Student: What are the target and the starting design?

Tutor: The target is a Bacteroidota thioredoxin: MKKTLIIALLLATVSFTYSQDIPVYEFEGFEQFLNQEGDSLYLVNFWATWCVPCVKEMPALNKLAINYSNTRLSILLVSLDMPRQIDSRVKPFIEKYNLQSKVILLDDPDFNSWIDKVHEDWGGAIPATLIYSKRNRAFYEQSFDYEELENIVQIKLNEL

The starting design is a 92-residue minibinder: MREFREDEELTPEDFKEIFKEALRMSREEFFEFIFENFAKGPRLRFPDENAEREVFRLLDELFEEVGDDELASLIRAFAWYFLIAIRQRRRQ

Here is the predicted structure of the unmutated complex.
Amino acid sequence: MKKTLIIALLLATVSFTYSQDIPVYEFEGFEQFLNQEGDSLYLVNFWATWCVPCVKEMPALNKLAINYSNTRLSILLVSLDMPRQIDSRVKPFIEKYNLQSKVILLDDPDFNSWIDKVHEDWGGAIPATLIYSKRNRAFYEQSFDYEELENIVQIKLNEL
Amino acid sequence: MREFREDEELTPEDFKEIFKEALRMSREEFFEFIFENFAKGPRLRFPDENAEREVFRLLDELFEEVGDDELASLIRAFAWYFLIAIRQRRRQ
């Protein structure tokens, strides 16, 4: 009986460690995040740790995530960093900036095959943000400050 | 680093010199340089597909060989925006 309790405690600690992994997708598996069917407003942001304007924008995205945590806003941060740099760059960045949004990695080197599938107006530059719901789909190849983000999101949340 | 004209074409050797100079910049200066010269349009161009392939080959070799994580990130940033520039040119 005492040995069974010790094993249960060890399993619990493993579960906490495992929850910190960043999922990695090729584009086919990632495509699910571009066509989610819920009653939410989906914000999908493309960034990388090596992208200076992406990094400068991240505090605004994080403030948005905090201030709208009890709304139908769903934020996904899609890193274009290489998988070998998850532990050296992406995870330390998440910790340093205390990012509150879900982070995934999109690792598909066949860029020309999928950039247009994200949105026809995307030339490939980052930061880039897709904001969609059942009603509309808008794409922004630009960086934002908080006021710009909040204004767009408030309008679109009211349209749900 | 010299200023580039919007329609200027580069050789692979010009690219090597540009890249070497860019690696001496601060991280912020390097990413701003890449963004201003590649993300807003194809300012840096090569005369043919053979020159373009040689540049990609050089970038791939450097990425696989460097152990420095910051340098690997710089190489990937450059490769990404170089691809964008080539992609935009071929659509025209």

All structures and outcomes here are computed, not measured. The binder's fourth helix lies across the target, with Trp80 among target Trp50, Leu80 and Phe111. Near its ends, binder Asp69 pairs with target Arg89, and binder Arg87 with target Asp116.

Student: Binder Glu49 has no steady target contact, while Trp80 fills that hydrophobic patch and hydrogen-bonds to target Gly124's backbone. Would E49R+W80M give me a better binder?

Tutor: No, a worse one is predicted, with no reliable pose. Methionine lacks the broad ring and its hydrogen-bond donor, a plausible cause, though the swaps aren't separated.

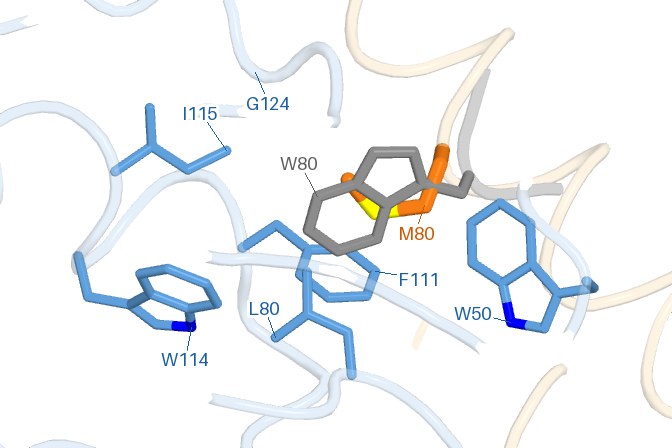
W80M near target Trp50, Leu80, Phe111 and Gly124, with the old side chain gray, the new orange and target residues blue. Each close-up shows one of several predicted models, with close polar atoms joined by dashes; the description keeps to bonds found in a majority of the models.

Student: Binder Phe56 makes no lasting contact. Would F56Y be expected to raise or lower binding?

Tutor: Neither, most likely. The modelled tyrosine only grazes target Phe111, apparently adding little.

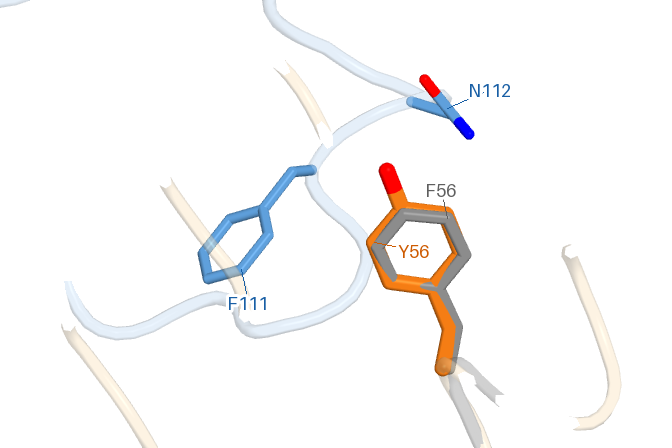
F56Y near target Phe111 and Asn112, with the old binder overlaid on the new pose.

Student: Binder Asp60 has no steady partner, while Ser73 hydrogen-bonds to target Gln85 and Arg89. Is D60Y+S73I bad news?

Tutor: Yes, predicted binding suffers, and the pose becomes uncertain. Isoleucine can't make serine's hydrogen bonds, which may matter in this setting.

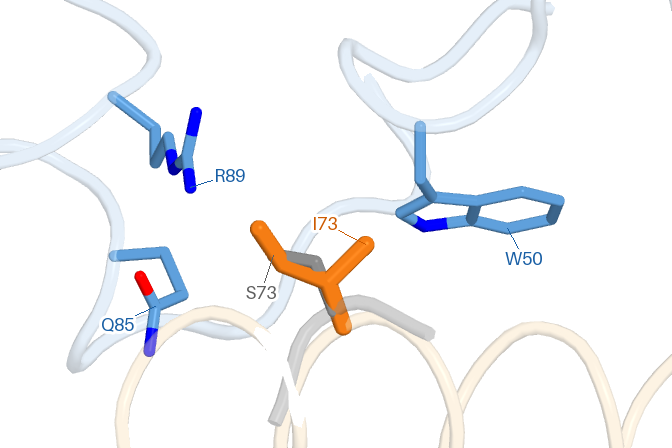
S73I beside target Trp50, Gln85 and Arg89.

Student: Take D60Y alone, replacing that unengaged aspartate. Is it or the starting design predicted to bind more strongly?

Tutor: They look equivalent in the predictions, although Tyr60 rests on target Met82 and Pro109. That implicates S73I, or the pairing, in the previous loss.

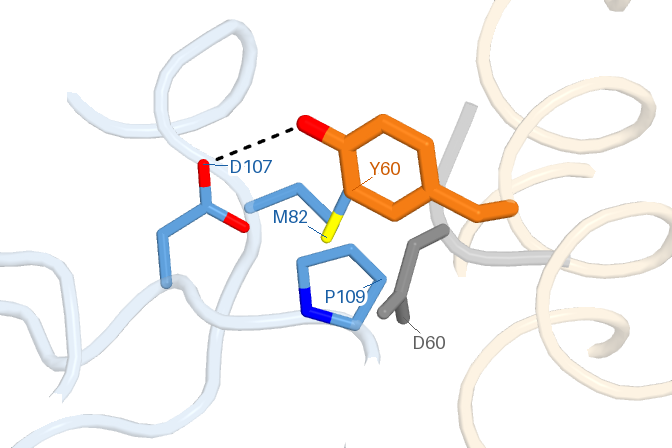
D60Y near target Met82, Asp107 and Pro109, with the old binder overlaid on the new pose.

Student: Binder Phe63 lies against target Met82 and Arg84. How do you rate D60Y+F63E?

Tutor: Beneficial, most likely, and it becomes the working design. Tyr60 meets target Pro109, while Glu63 keeps the Met82 contact and forms a backbone hydrogen bond with Arg84. Since D60Y alone was neutral, F63E seems decisive, at least alongside it. An acid may suit the positive charge nearby.

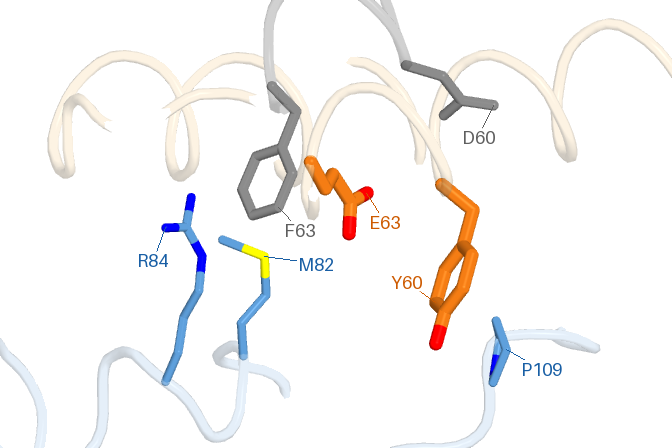
F63E and D60Y with target Met82, Arg84 and Pro109.

Student: Binder Ala77 touches target Trp50. Arg87 pairs with target Asp116 and hydrogen-bonds to Asn112 and the Trp122 and Gly123 backbone. What happens with A77D+R87K?

Tutor: Predicted binding drops sharply, with no dependable pose. A charge against Trp50 could be costly, as could lysine's more limited hydrogen bonding.

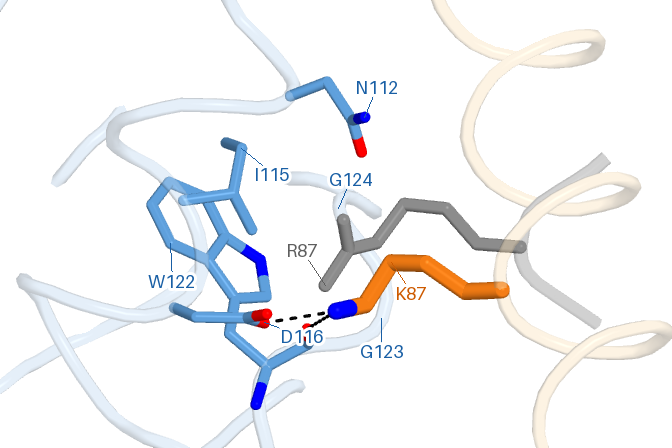
R87K near target Asn112, Asp116, Trp122 and Gly123.

Student: Would A77Q, at that same contact with Trp50, give me a better binder?

Tutor: No, an equivalent one is expected. Gln77 still leans on Trp50, so there seems to be room. Binder Asp69 trades its salt bridge from target Arg89 to Arg84. The swap isn't kept.

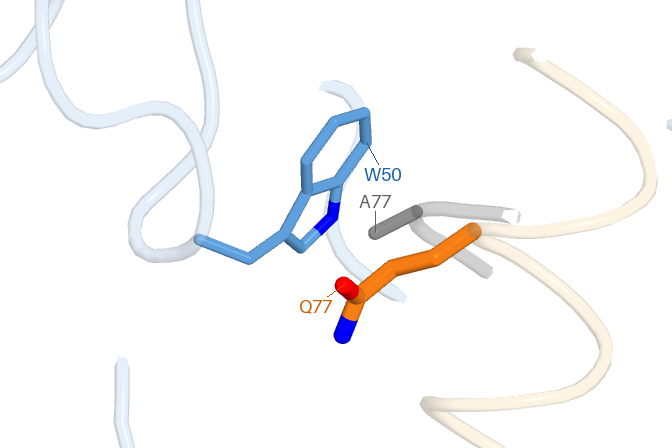
A77Q beside target Trp50.

Student: Binder Arg91 hydrogen-bonds to target Trp122's backbone. Is R91K predicted to raise or lower binding?

Tutor: It is expected to leave binding unchanged. Lys91 has no steady contact, suggesting that this bond at the helix tip is dispensable.

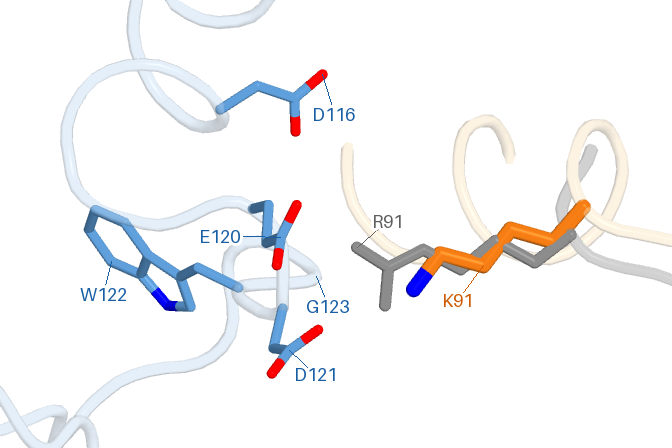
R91K near target Asp116, Asp121 and Trp122.

Student: Binder Ala72 just brushes target Met82, Arg84 and Gln85, and Ser73 still bonds to Gln85 and Arg89. Is A72L+S73N bad news?

Tutor: Yes, predicted binding suffers badly, and no clear pose emerges. Leucine may crowd its neighbors, or asparagine may fit poorly where serine sat.

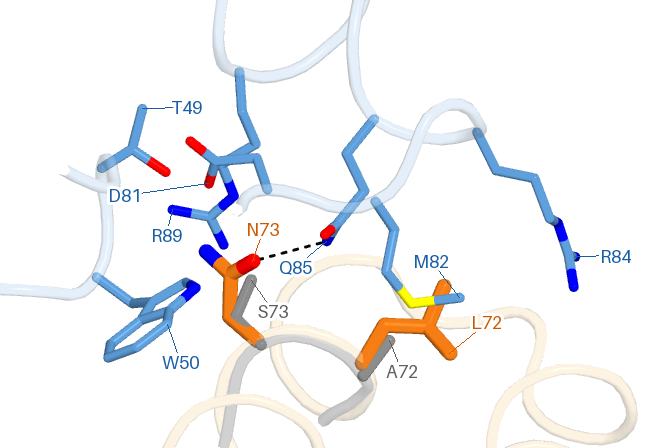
S73N and A72L near target Met82, Arg84, Gln85 and Arg89.

Student: Binder Asp69 bonds to target Gln85 and Ser88 and pairs with Arg89, next to Ser73's hydrogen bonds. How does D69Y+S73E rank against the working design?

Tutor: The working design is predicted to bind more strongly, and the variant's placement is uncertain. Tyrosine removes a salt bridge, for which Glu73 may be no substitute.

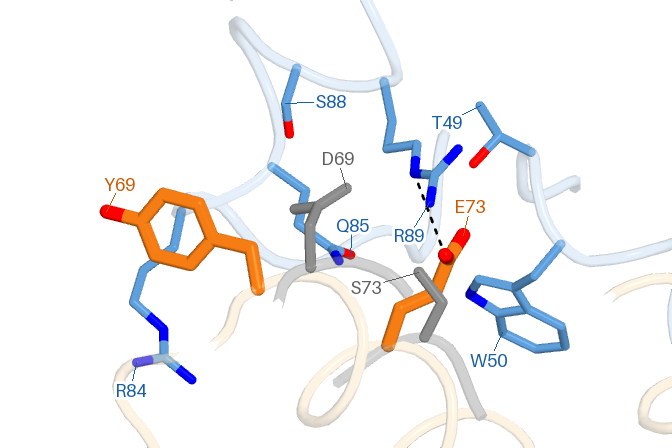
S73E and D69Y near target Gln85, Ser88 and Arg89.

Student: Binder Glu63 contacts target Met82 and Arg84. How do you rate E63L?

Tutor: Harmful, most likely, with no convincing pose. Both leucine and phenylalanine trail glutamate, suggesting that this spot favors a polar or acidic side chain.

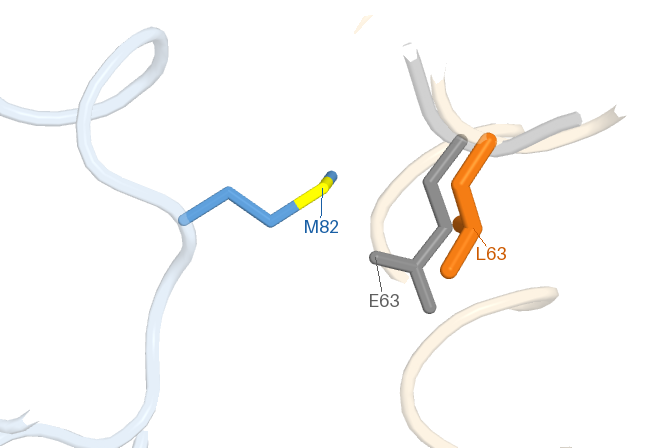
E63L beside target Met82.

Student: Binder Arg57 has no regular contact. What happens with R57Y?

Tutor: Predicted binding increases greatly, making this the working design. Tyr57 lies on target Pro109 and Asp110, while binder Arg53 reaches Asp110 and Tyr60 reaches Asp107. Aromatic rings stack well on proline, and this one probably helps seat the third helix.

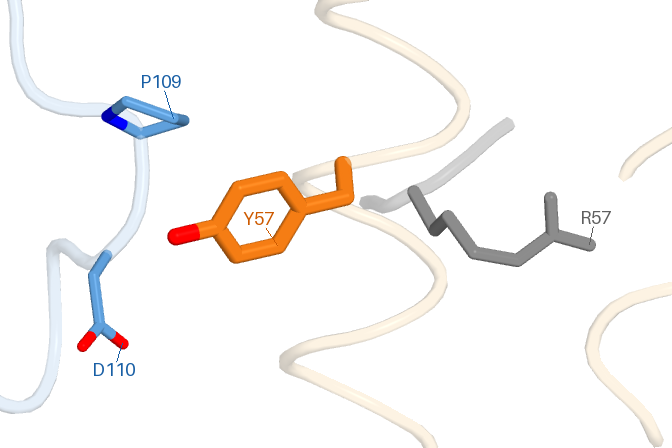
R57Y against target Pro109 and Asp110.

Student: Binder Glu64 skims target Met82 and Arg84, and Glu70 pairs with Arg89. Would E64G+E70I give me a better binder?

Tutor: No, a far worse one is predicted, without a trustworthy pose. Glycine may loosen the helix, and isoleucine gives up a salt bridge. Either could be responsible.

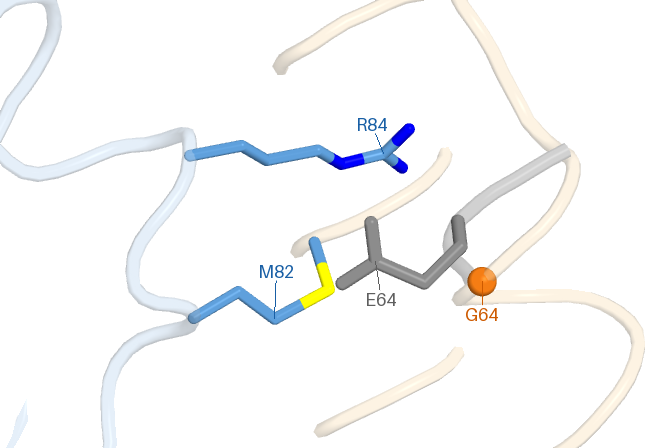
E64G near target Met82 and Arg84.

Student: Binder Arg76 lies against target Trp50 and Met82, bonds to the Leu80 and Asp81 backbone, and pairs with Asp107. Binder Leu83 touches target Phe111 and Ile115. Would R76I+L83F be expected to raise or lower binding?

Tutor: It is predicted to lower it greatly, and the pose is unresolved. Isoleucine can't supply arginine's polar bonds, though Phe83 might also be too bulky.

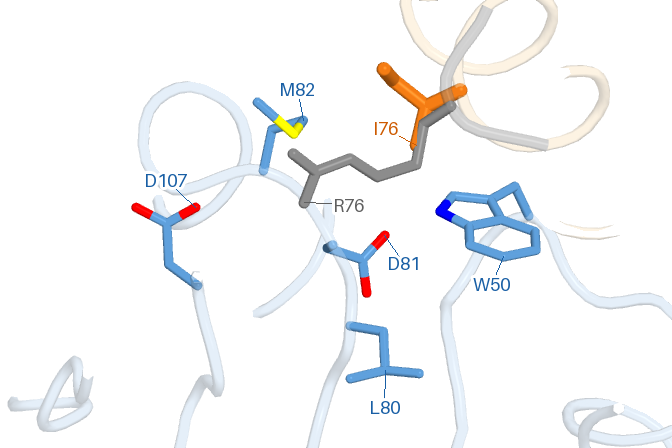
R76I among target Trp50, Leu80, Asp81, Met82 and Asp107.

Student: Binder Arg90 hydrogen-bonds to target Asn112. Is R76Y+R90L, which also replaces Arg76, bad news?

Tutor: Yes, predicted binding falls steeply, again without a firm pose. Losing Arg76 is common to both variants, so it probably matters, though neither isolates it.

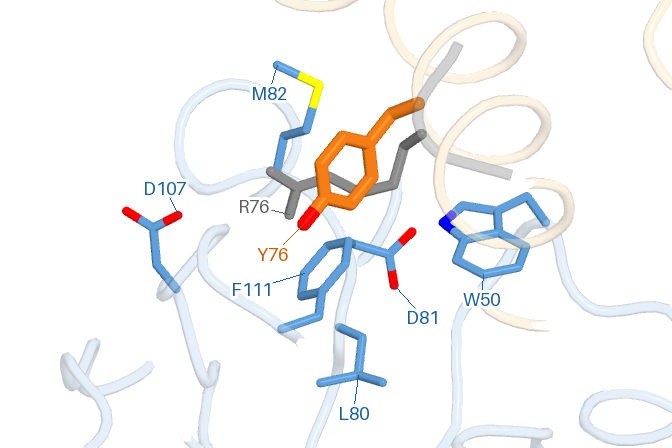
R76Y among target Trp50, Leu80, Met82 and Asp107.

Student: Binder Ser73 bonds to target Gln85 and Arg89, and Ala77 touches Trp50. How does S73I+A77Q rank against the working design?

Tutor: The variant appears stronger in the predictions and becomes the working design. Ile73 nestles against target Trp50, Gln85 and Arg89, and Gln77 hydrogen-bonds to Trp50's backbone. Binder Asp69 loses bonds to Gln85 and Ser88 but pairs with Arg84. Earlier, A77Q was neutral and S73I was part of a loss, so the gain may depend on their pairing or on the intervening swaps.

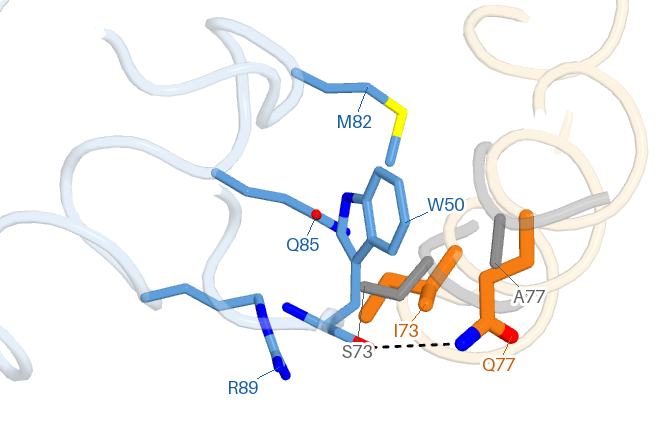
S73I and A77Q with target Trp50, Gln85 and Arg89.

Student: Binder Phe56 now rests on target Phe111, while Arg87 pairs with Asp116 and bonds to Trp122's backbone. How do you rate F56Y+R87K?

Tutor: Very harmful, most likely. Tyr56 touches target Phe111 and Asn112. Lys87 keeps the salt bridge but loses the backbone bond, and Gln77 loses its bond to Trp50. F56Y was neutral in an earlier setting, so suspicion falls on R87K, without proof.

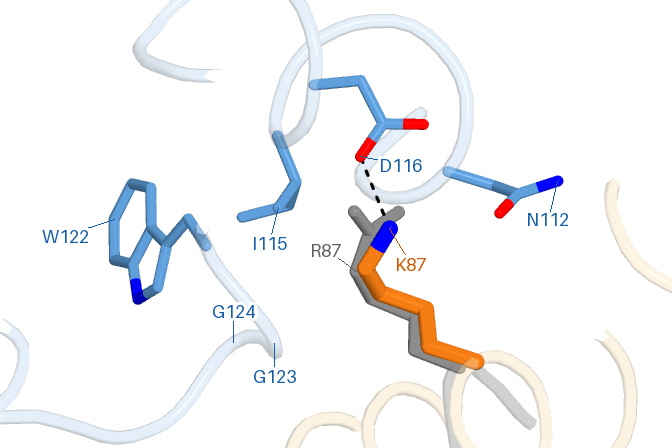
R87K near target Ile115, Asp116, Trp122 and Gly123.

Student: Which design comes out best?

Tutor: The one carrying R57Y+D60Y+F63E+S73I+A77Q, predicted to bind far better than the start: MREFREDEELTPEDFKEIFKEALRMSREEFFEFIFENFAKGPRLRFPDENAEREVFYLLYELEEEVGDDELAILIRQFAWYFLIAIRQRRRQ

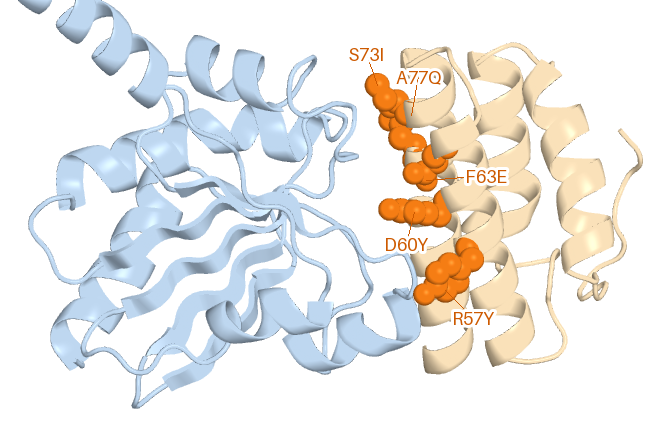
The final complex, with the target pale blue, the binder pale orange and changed side chains as orange spheres.

Student: So what does this target want from a binder?

Tutor: The predictions favor a hydrophobic center with polar anchors around it. Binder Trp80, Leu83 and Ile84 cover the surface around target Trp50, Phe111 and Gly124. Arginines at binder positions 76 and 87 pair with target Asp107 and Asp116 while also bonding to backbone. The clearest single gain is tyrosine at binder position 57, on target Pro109, with Tyr60 alongside. Near target Arg84 and Arg89, acids at binder positions 63, 69 and 70 are favored, and Ile73 with Gln77 suits Trp50.

The predictions argue against a hydrophobic residue at 63. More tentatively, since these swaps came in pairs, avoid replacing Trp80, Arg76 or Arg87, adding bulk at 72, or putting glycine at 64 or aspartate at 77.